User: How can a helical minibinder complement a site that mixes aromatic rings, charged side chains and exposed loop backbone? The target is the Mini-circle protein from Actinomycetota.

Target: MPEMYRGSERELLDAIIDRNREALIASVEWLSDAESRRRLVASATTPIGLIKHAAAAERFWFQRFLDRRTECDGPANPGEASYAVDDAESLDDVIAEFRRASAESRRIASGLDADDVLMNSRDEPVSVRYVLQHMVEEFARHAGHADILVEQIVASR

Starting binder: GMTKKELRAAIKAVEKQMREINAVIDDLSYKNSFKSPGTGREESIKIDKKVAVLEAQVKALAAKLKALEEALA

Here is the predicted structure of the unmutated complex.
């Protein structure tokens, strides 16, 4: 585990993003495929869907936005469709895809300074620092969603 | 065939179309990144449909661009 309690602002930010990537995976990876697909809320949110959505968020923010790619190595639209999981996809497969997206995000981020600024599609400046902070928020929020869904799954066994 | 001058002009036009479409995809996907699964679901579904159409258009243009670049080489 990288040092989380000291270091530069950038080192801590990178480490905390990774902490939340790992928390999201750890919350769900011990579930069976069937458990990971359980529909416990009105939305399409499921434990496996949260992981698939997280991969799309990785690809949008790092590959499309920060790295300016128009063709990503997987889905990069973090909308309702990003939660959809085909019957043929296993939980392990979806986790492997998220890990692959996260690895690419780390590679992209390693070439960027937190103070670098990119213009979004509305011609508004967005800093690399903002994107990194947003990814902490993104993964922490969804790890919390996963924790609660898993609690419900365990209670109903 | 096309002359080299015509090929270069066609390449520039396709590249411009792709940039314009990708900017719309980026804007729509940016909006999706902030939507709540509970209260934003219907709007996200509408956005997803638009993005799927636009992604298909970009894919077709990318194939056209590759063919034009090969013809120019």
């Amino acid at each position: 585990m990288p040092e989380m309690y000291r270091g530069s602002e950038r080192e801590l930010l990178d480490a905390i993003i990774d902490r939340n990537r790992e928390a999201l995976i750890a919350s769900v990876e011990w579930l069976s495929d069937a458990e990971s697909r359980r529909r416990l809320v009105a939305s399409a949110t499921t434990p496996i869907g949260l992981i698939k959505h997280a991969a799309a968020a990785e690809r949008f923010w790092f590959q499309r936005f920060l790295d300016r790619r128009t063709e990503c190595d997987g889905p990069a639209n973090p909308g309702e469709a990003s939660y959809a999981v085909d019957d043929a996809e296993s939980l392990d497969d979806v986790i492997a895809e998220f890990r692959r997206a996260s690895a690419e995000s780390r590679r992209i981020a390693s070439g960027l300074d937190a103070d670098d600024v990119l213009m979004n599609s509305r011609d508004e400046p967005v800093s690399v620092r903002y994107v990194l902070q947003h990814m902490v928020e993104e993964f922490a929020r969804h790890a919390g969603h996963a924790d609660i869904l898993v609690e419900q799954i365990v209670a109903s066994r | 065939g096309m002359t080299k001058k015509e090929l270069r002009a066609a390449i520039k036009a396709v590249e411009k179309q792709m940039r314009e479409i990708n900017a719309v995809i980026d804007d729509l996907s940016y909006k999706n990144s902030f939507k709540s699964p509970g209260t934003g679901r219907e709007e996200s579904i509408k956005i997803d449909k638009k993005v799927a159409v636009l992604e298909a258009q970009v894919k077709a243009l990318a194939a056209k661009l590759k063919a034009l670049e090969e013809a120019l080489a």

Advisor: It has to cover nonpolar surface while giving polar groups partners in place of water. All structures and binding outcomes here are computed predictions, not measurements. Each design is compared with the baseline, the best binder so far.

User: Would you expect p.Glu69Lys to help this binder engage the target?

Advisor: No, predicted engagement seems unaffected. Neither residue at this helix 2 position keeps contact with the target, so the start remains the baseline.

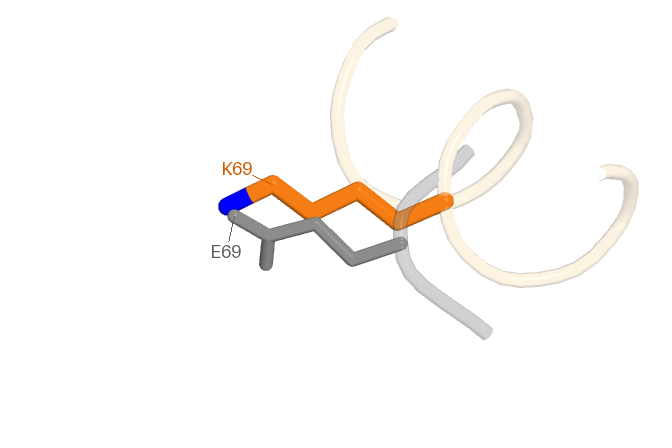
The p.Glu69Lys site, with no target residue close enough to draw; close-ups show old side chains gray, new ones orange and target residues blue. These views use one predicted model apiece and draw its polar contacts as dashes; the text follows the consensus of the predictions, so the two can differ.

User: What's the binding outcome of p.Ser29Met?

Advisor: A predicted improvement. On helix 1, serine touches target Phe60 and hydrogen-bonds to Asn77. Methionine gives up that bond but lies against target Phe60, Arg64, Ala76, Asn77 and Pro78, probably filling space that serine leaves empty. This becomes the baseline.

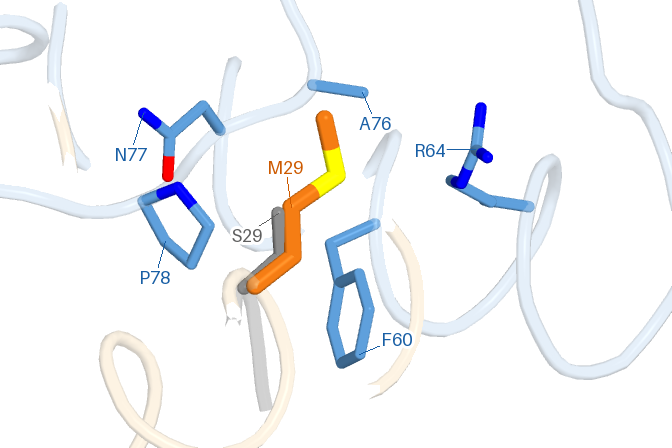
Mutation p.Ser29Met amid target Phe60, Arg64, Ala76, Asn77 and Pro78.

User: I'm curious whether p.Ser33Ile leaves the target bound more firmly than the baseline does.

Advisor: No, less firmly, in the prediction. Both side chains meet target Phe60 and Trp61 from helix 1, but binder Phe34 now loses contact with target Trp61. The branched isoleucine may crowd this spot.

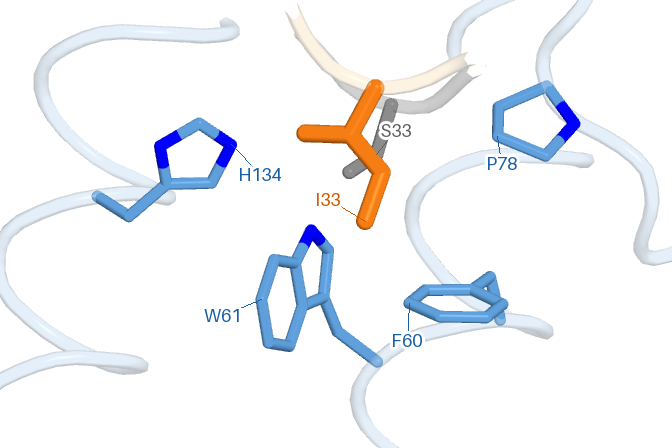
Mutation p.Ser33Ile with target Phe60, Trp61, Pro78 and His134.

User: Does the p.Tyr30Glu design bind more tightly than the baseline?

Advisor: Yes, more tightly, as modelled. On helix 1, glutamate keeps tyrosine's contacts with target Phe60 and Trp61, adding a hydrogen bond to Asn120 and a salt bridge with Arg122. Binder Lys31 also no longer sits near that arginine's like charge. Better charge matching likely explains the gain, and Glu30 joins Met29 in the baseline.

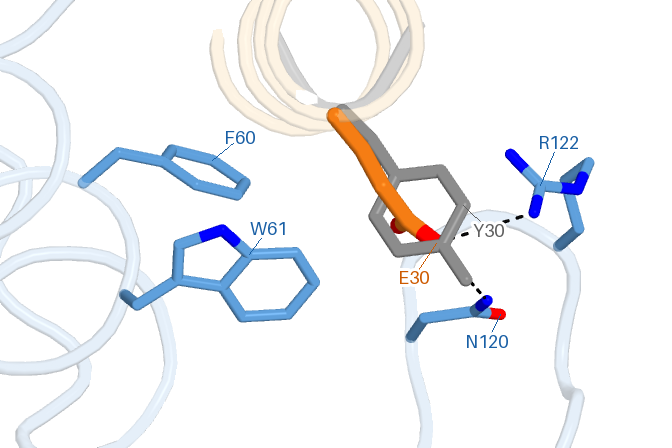
Mutation p.Tyr30Glu with target Phe60, Trp61, Asn120 and Arg122.

User: Would you expect p.Asp48Asn to help?

Advisor: No, it is expected to hinder engagement. On helix 2, aspartate hydrogen-bonds to target Asn77 and the backbone of Glu80 and Ala81, and touches Gly79. Asparagine retains only the Asn77 bond, plausibly because an amide suits backbone NH groups less well than a carboxylate does.

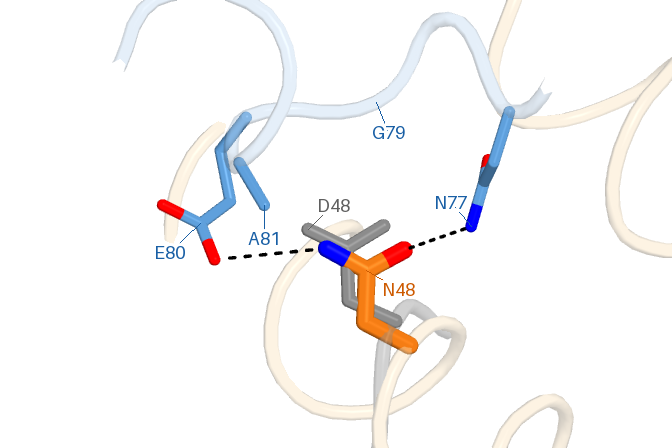
Mutation p.Asp48Asn beside target Asn77, Gly79, Glu80 and Ala81.

User: What does p.Asn32Leu do to binding?

Advisor: It reduces predicted binding. Leucine still rests against target Pro78 and Gly79 from helix 1, but cannot make asparagine's hydrogen bond to Asn77, a likely cost. Binder Ser44 also loses its bond to the target's Glu80 backbone.

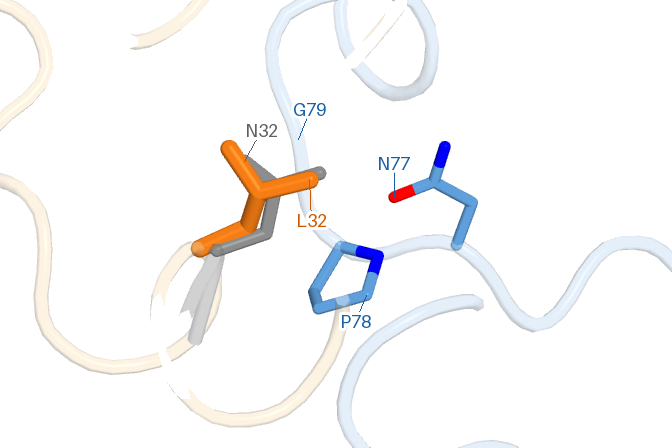
Mutation p.Asn32Leu beside target Asn77, Pro78 and Gly79.

User: On the current baseline, does p.Glu69Lys leave the target bound more firmly?

Advisor: No, just as firmly, by prediction. With either charge, this position still has no lasting target contact.

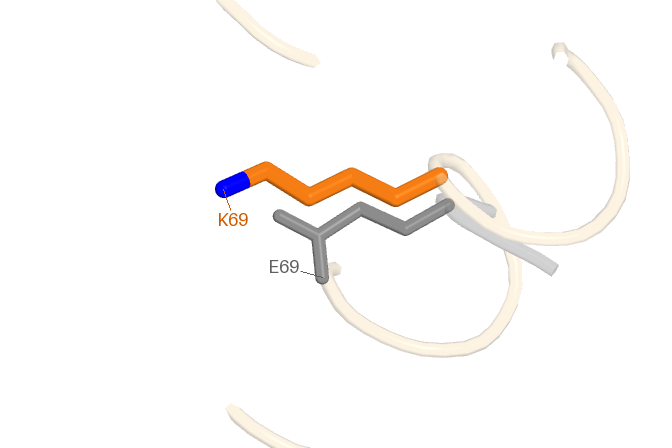
Mutation p.Glu69Lys, with no target residue near enough to show.

User: Does the p.Met29Tyr design bind more tightly?

Advisor: No, just as tightly, as computed. The ring covers the same target residues as methionine, suggesting that this patch accepts different bulky shapes. Met29 stays.

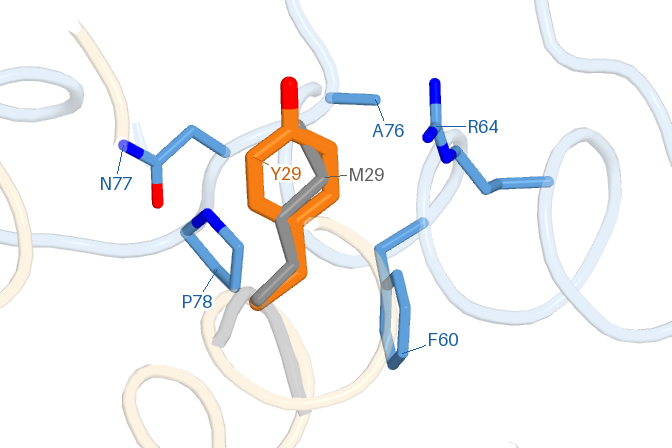
Mutation p.Met29Tyr amid target Phe60, Arg64, Ala76, Asn77 and Pro78.

User: Should p.Met29Asn help the binder engage?

Advisor: No, it is predicted to hinder engagement greatly. Asparagine touches target Phe60, Asn77 and Pro78 but misses Arg64 and Ala76, while binder Asn32 loses its bond to target Asn77. A short, polar side chain seems a poor filler here.

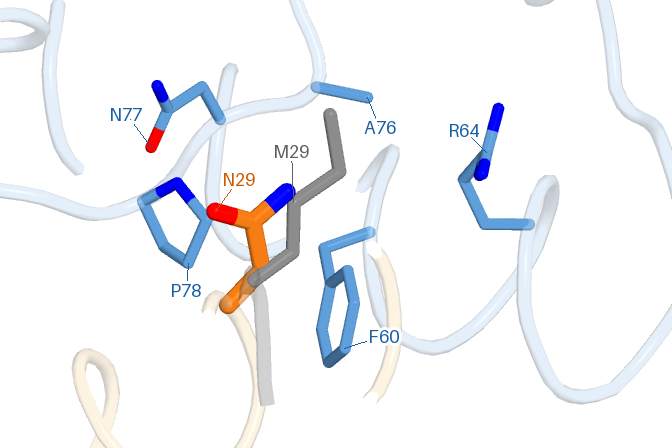
Mutation p.Met29Asn amid target Phe60, Arg64, Ala76, Asn77 and Pro78.

User: What's the binding outcome of p.Met29Glu?

Advisor: A predicted reduction. Glutamate forms a salt bridge with target Arg64 but gives up methionine's contacts with Ala76 and Pro78. The charge pair apparently cannot repay the lost nonpolar coverage.

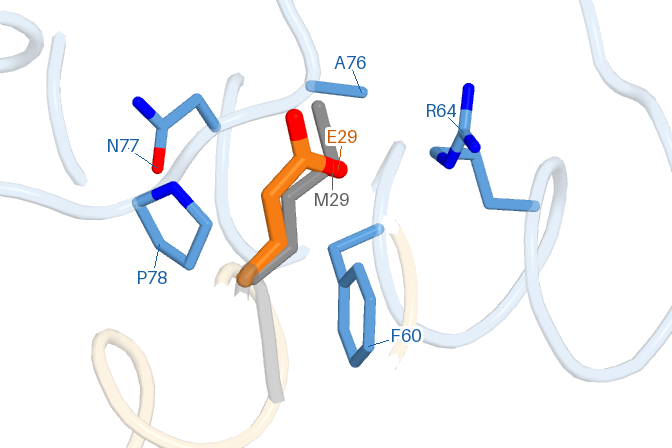
Mutation p.Met29Glu amid target Phe60, Arg64, Ala76, Asn77 and Pro78.

User: I wonder whether p.Ile45Lys holds the target more firmly.

Advisor: No, just as firmly, as modelled. Either side chain leans on target Glu80 from helix 2, and lysine forms no salt bridge despite its opposite charge. Ile45 stays.

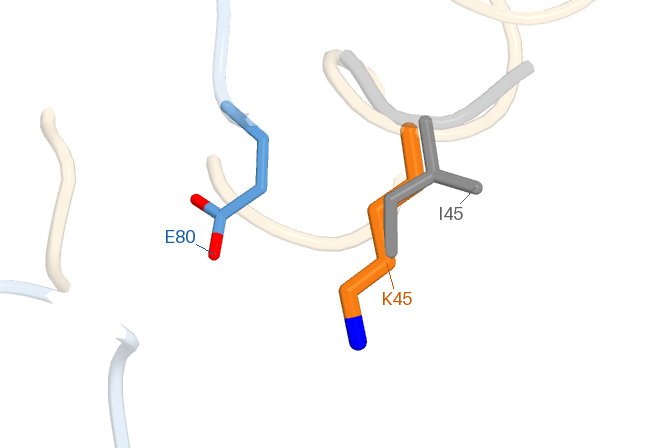
Mutation p.Ile45Lys beside target Glu80.

User: Does the p.Phe34Asn design bind more tightly than the baseline?

Advisor: No, predicted binding is about as tight. Phenylalanine on helix 1 contacts target Trp61 and His134, whereas asparagine only grazes His134. Those ring contacts apparently contribute little, though the baseline keeps Phe34.

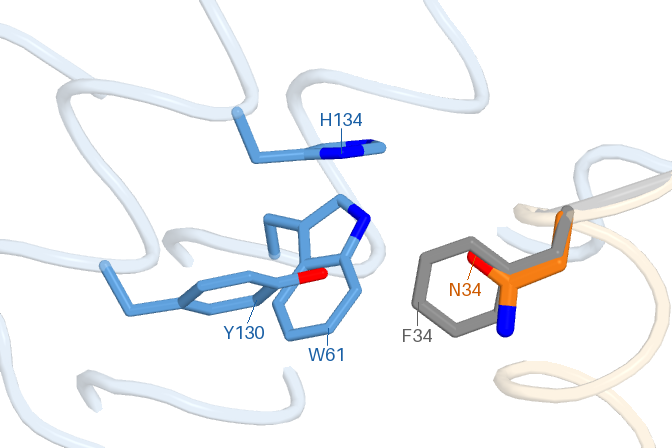
Mutation p.Phe34Asn with target Trp61, Tyr130 and His134.

User: Would you expect p.Met29Phe to help?

Advisor: No, computed engagement seems unaffected. Phenylalanine reaches the same target residues as methionine and tyrosine, so coverage probably matters more than aromaticity. Met29 remains.

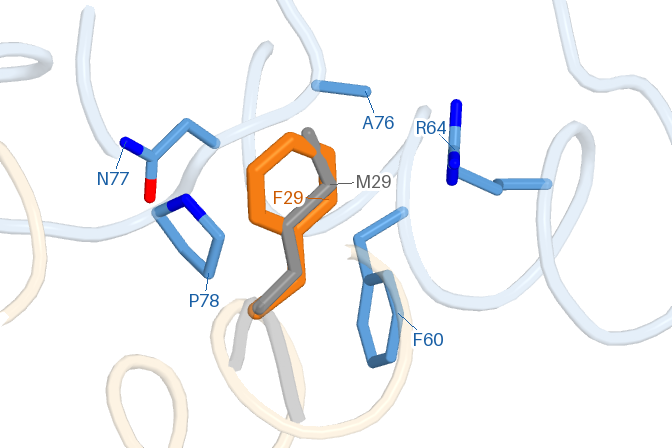
Mutation p.Met29Phe amid target Phe60, Arg64, Ala76, Asn77 and Pro78.

User: How does binding respond to p.Ser33Gln?

Advisor: With a predicted reduction. Glutamine keeps serine's contact with target Trp61, reaches Pro78 and hydrogen-bonds to Glu138. However, binder Glu30 loses its bond to target Asn120, and binder Pro37 leaves target Tyr83. As with isoleucine, extra bulk may disturb the surrounding fit.

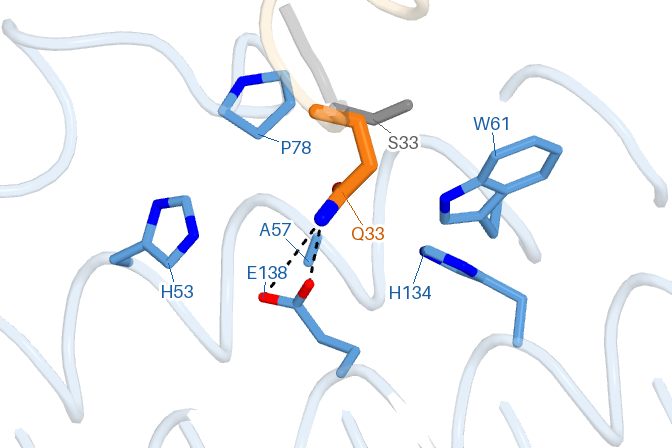
Mutation p.Ser33Gln with target residues including Trp61, Pro78, His134 and Glu138.

User: I'm curious whether p.Asp27Ser leaves the target bound more firmly.

Advisor: No, less firmly, by prediction. Aspartate on helix 1 makes a salt bridge with target Arg122 and a backbone hydrogen bond to Ser121; serine merely brushes Ser121. Binder Glu30 picks up target Ser121 but lets go of Trp61 and Asn120. Losing the charge pair probably drives the decline.

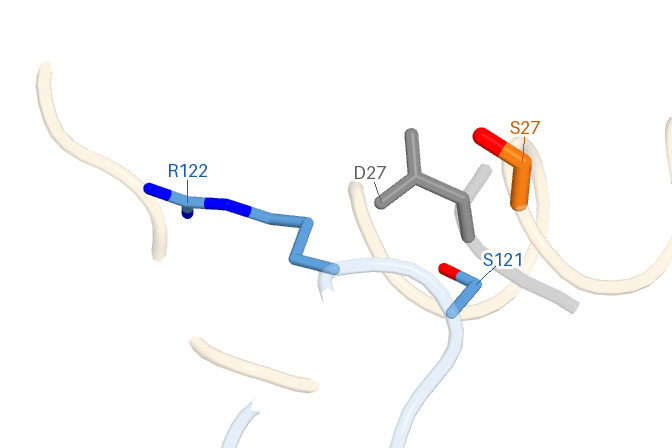
Mutation p.Asp27Ser beside target Ser121 and Arg122.

User: Does the p.Ile25Gln design bind more tightly?

Advisor: No, less tightly, as modelled. Isoleucine on helix 1 only skims target Arg64. Glutamine hydrogen-bonds to it, but binder Asn22 loses its own bond to that arginine, and binder Met29 loses target Ala76 and Pro78. The new bond seems to come at its neighbours' expense.

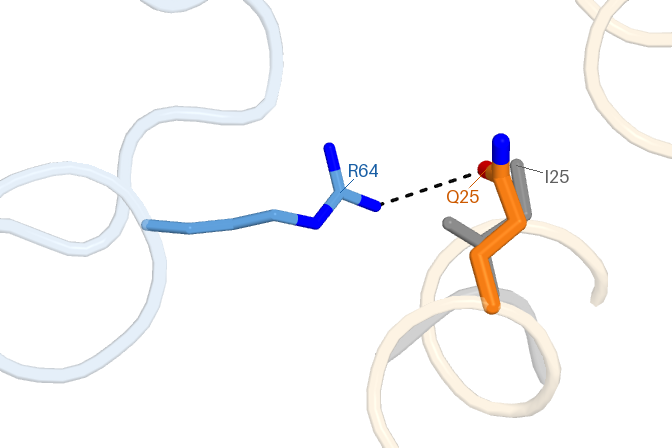
Mutation p.Ile25Gln beside target Arg64.

User: Would you expect p.Asp27Tyr to help engagement?

Advisor: No, a large loss is predicted. Tyrosine lies against target Arg122 without aspartate's salt bridge or its bond to Ser121. Binder Glu30 changes partners as it does with serine here, and binder Ser36 loses its bond to target Arg141. Added bulk may compound the missing charge.

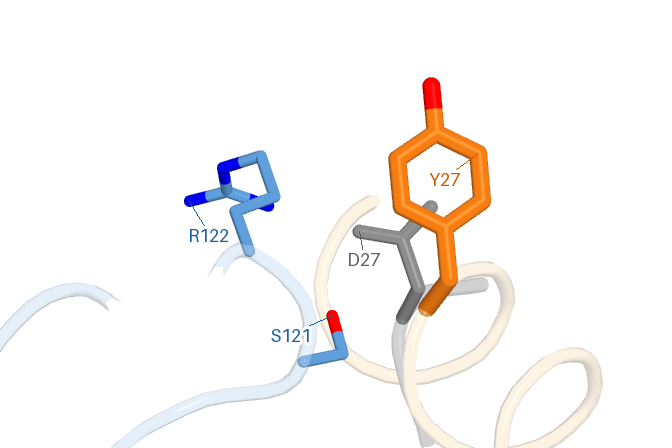
Mutation p.Asp27Tyr beside target Ser121 and Arg122.

User: Which design ranks highest overall?

Advisor: The baseline carrying p.Ser29Met and p.Tyr30Glu. It is predicted to bind far better than the start, with a confidently modelled interface.

Final binder: GMTKKELRAAIKAVEKQMREINAVIDDLMEKNSFKSPGTGREESIKIDKKVAVLEAQVKALAAKLKALEEALA

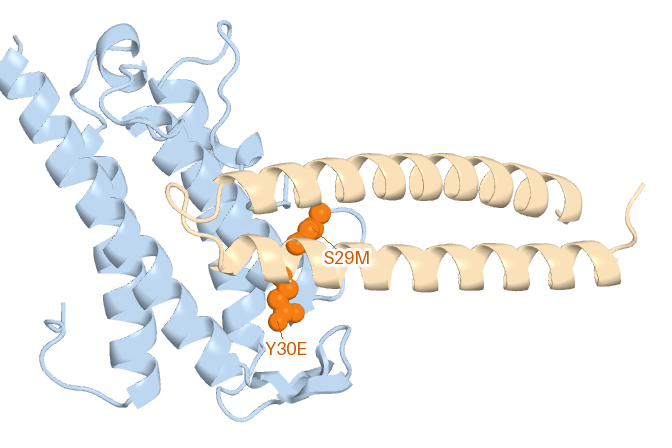
The final complex, with the target pale blue, the binder pale orange, and binder Met29 and Glu30 as orange spheres.

User: What does this target want from a binder?

Advisor: The predictions favor a large, mostly nonpolar side chain at binder position 29, against target Phe60, Arg64 and the Ala76 to Pro78 loop; methionine, phenylalanine and tyrosine serve about equally. They favor acidic binder residues, Asp27 and Glu30, facing target Arg122. Binder Asn32 and Asp48 supply hydrogen bonds to target Asn77, with the aspartate also engaging the loop backbone beyond it.

On the binder, they disfavor short polar or acidic residues at 29, replacing the carboxylates at 27 or 48, leucine at 32, enlarging Ser33, and glutamine at 25. Positions 34, 45 and 69 tolerate the substitutions tried. A new hydrogen bond or salt bridge needs weighing against the contacts it displaces.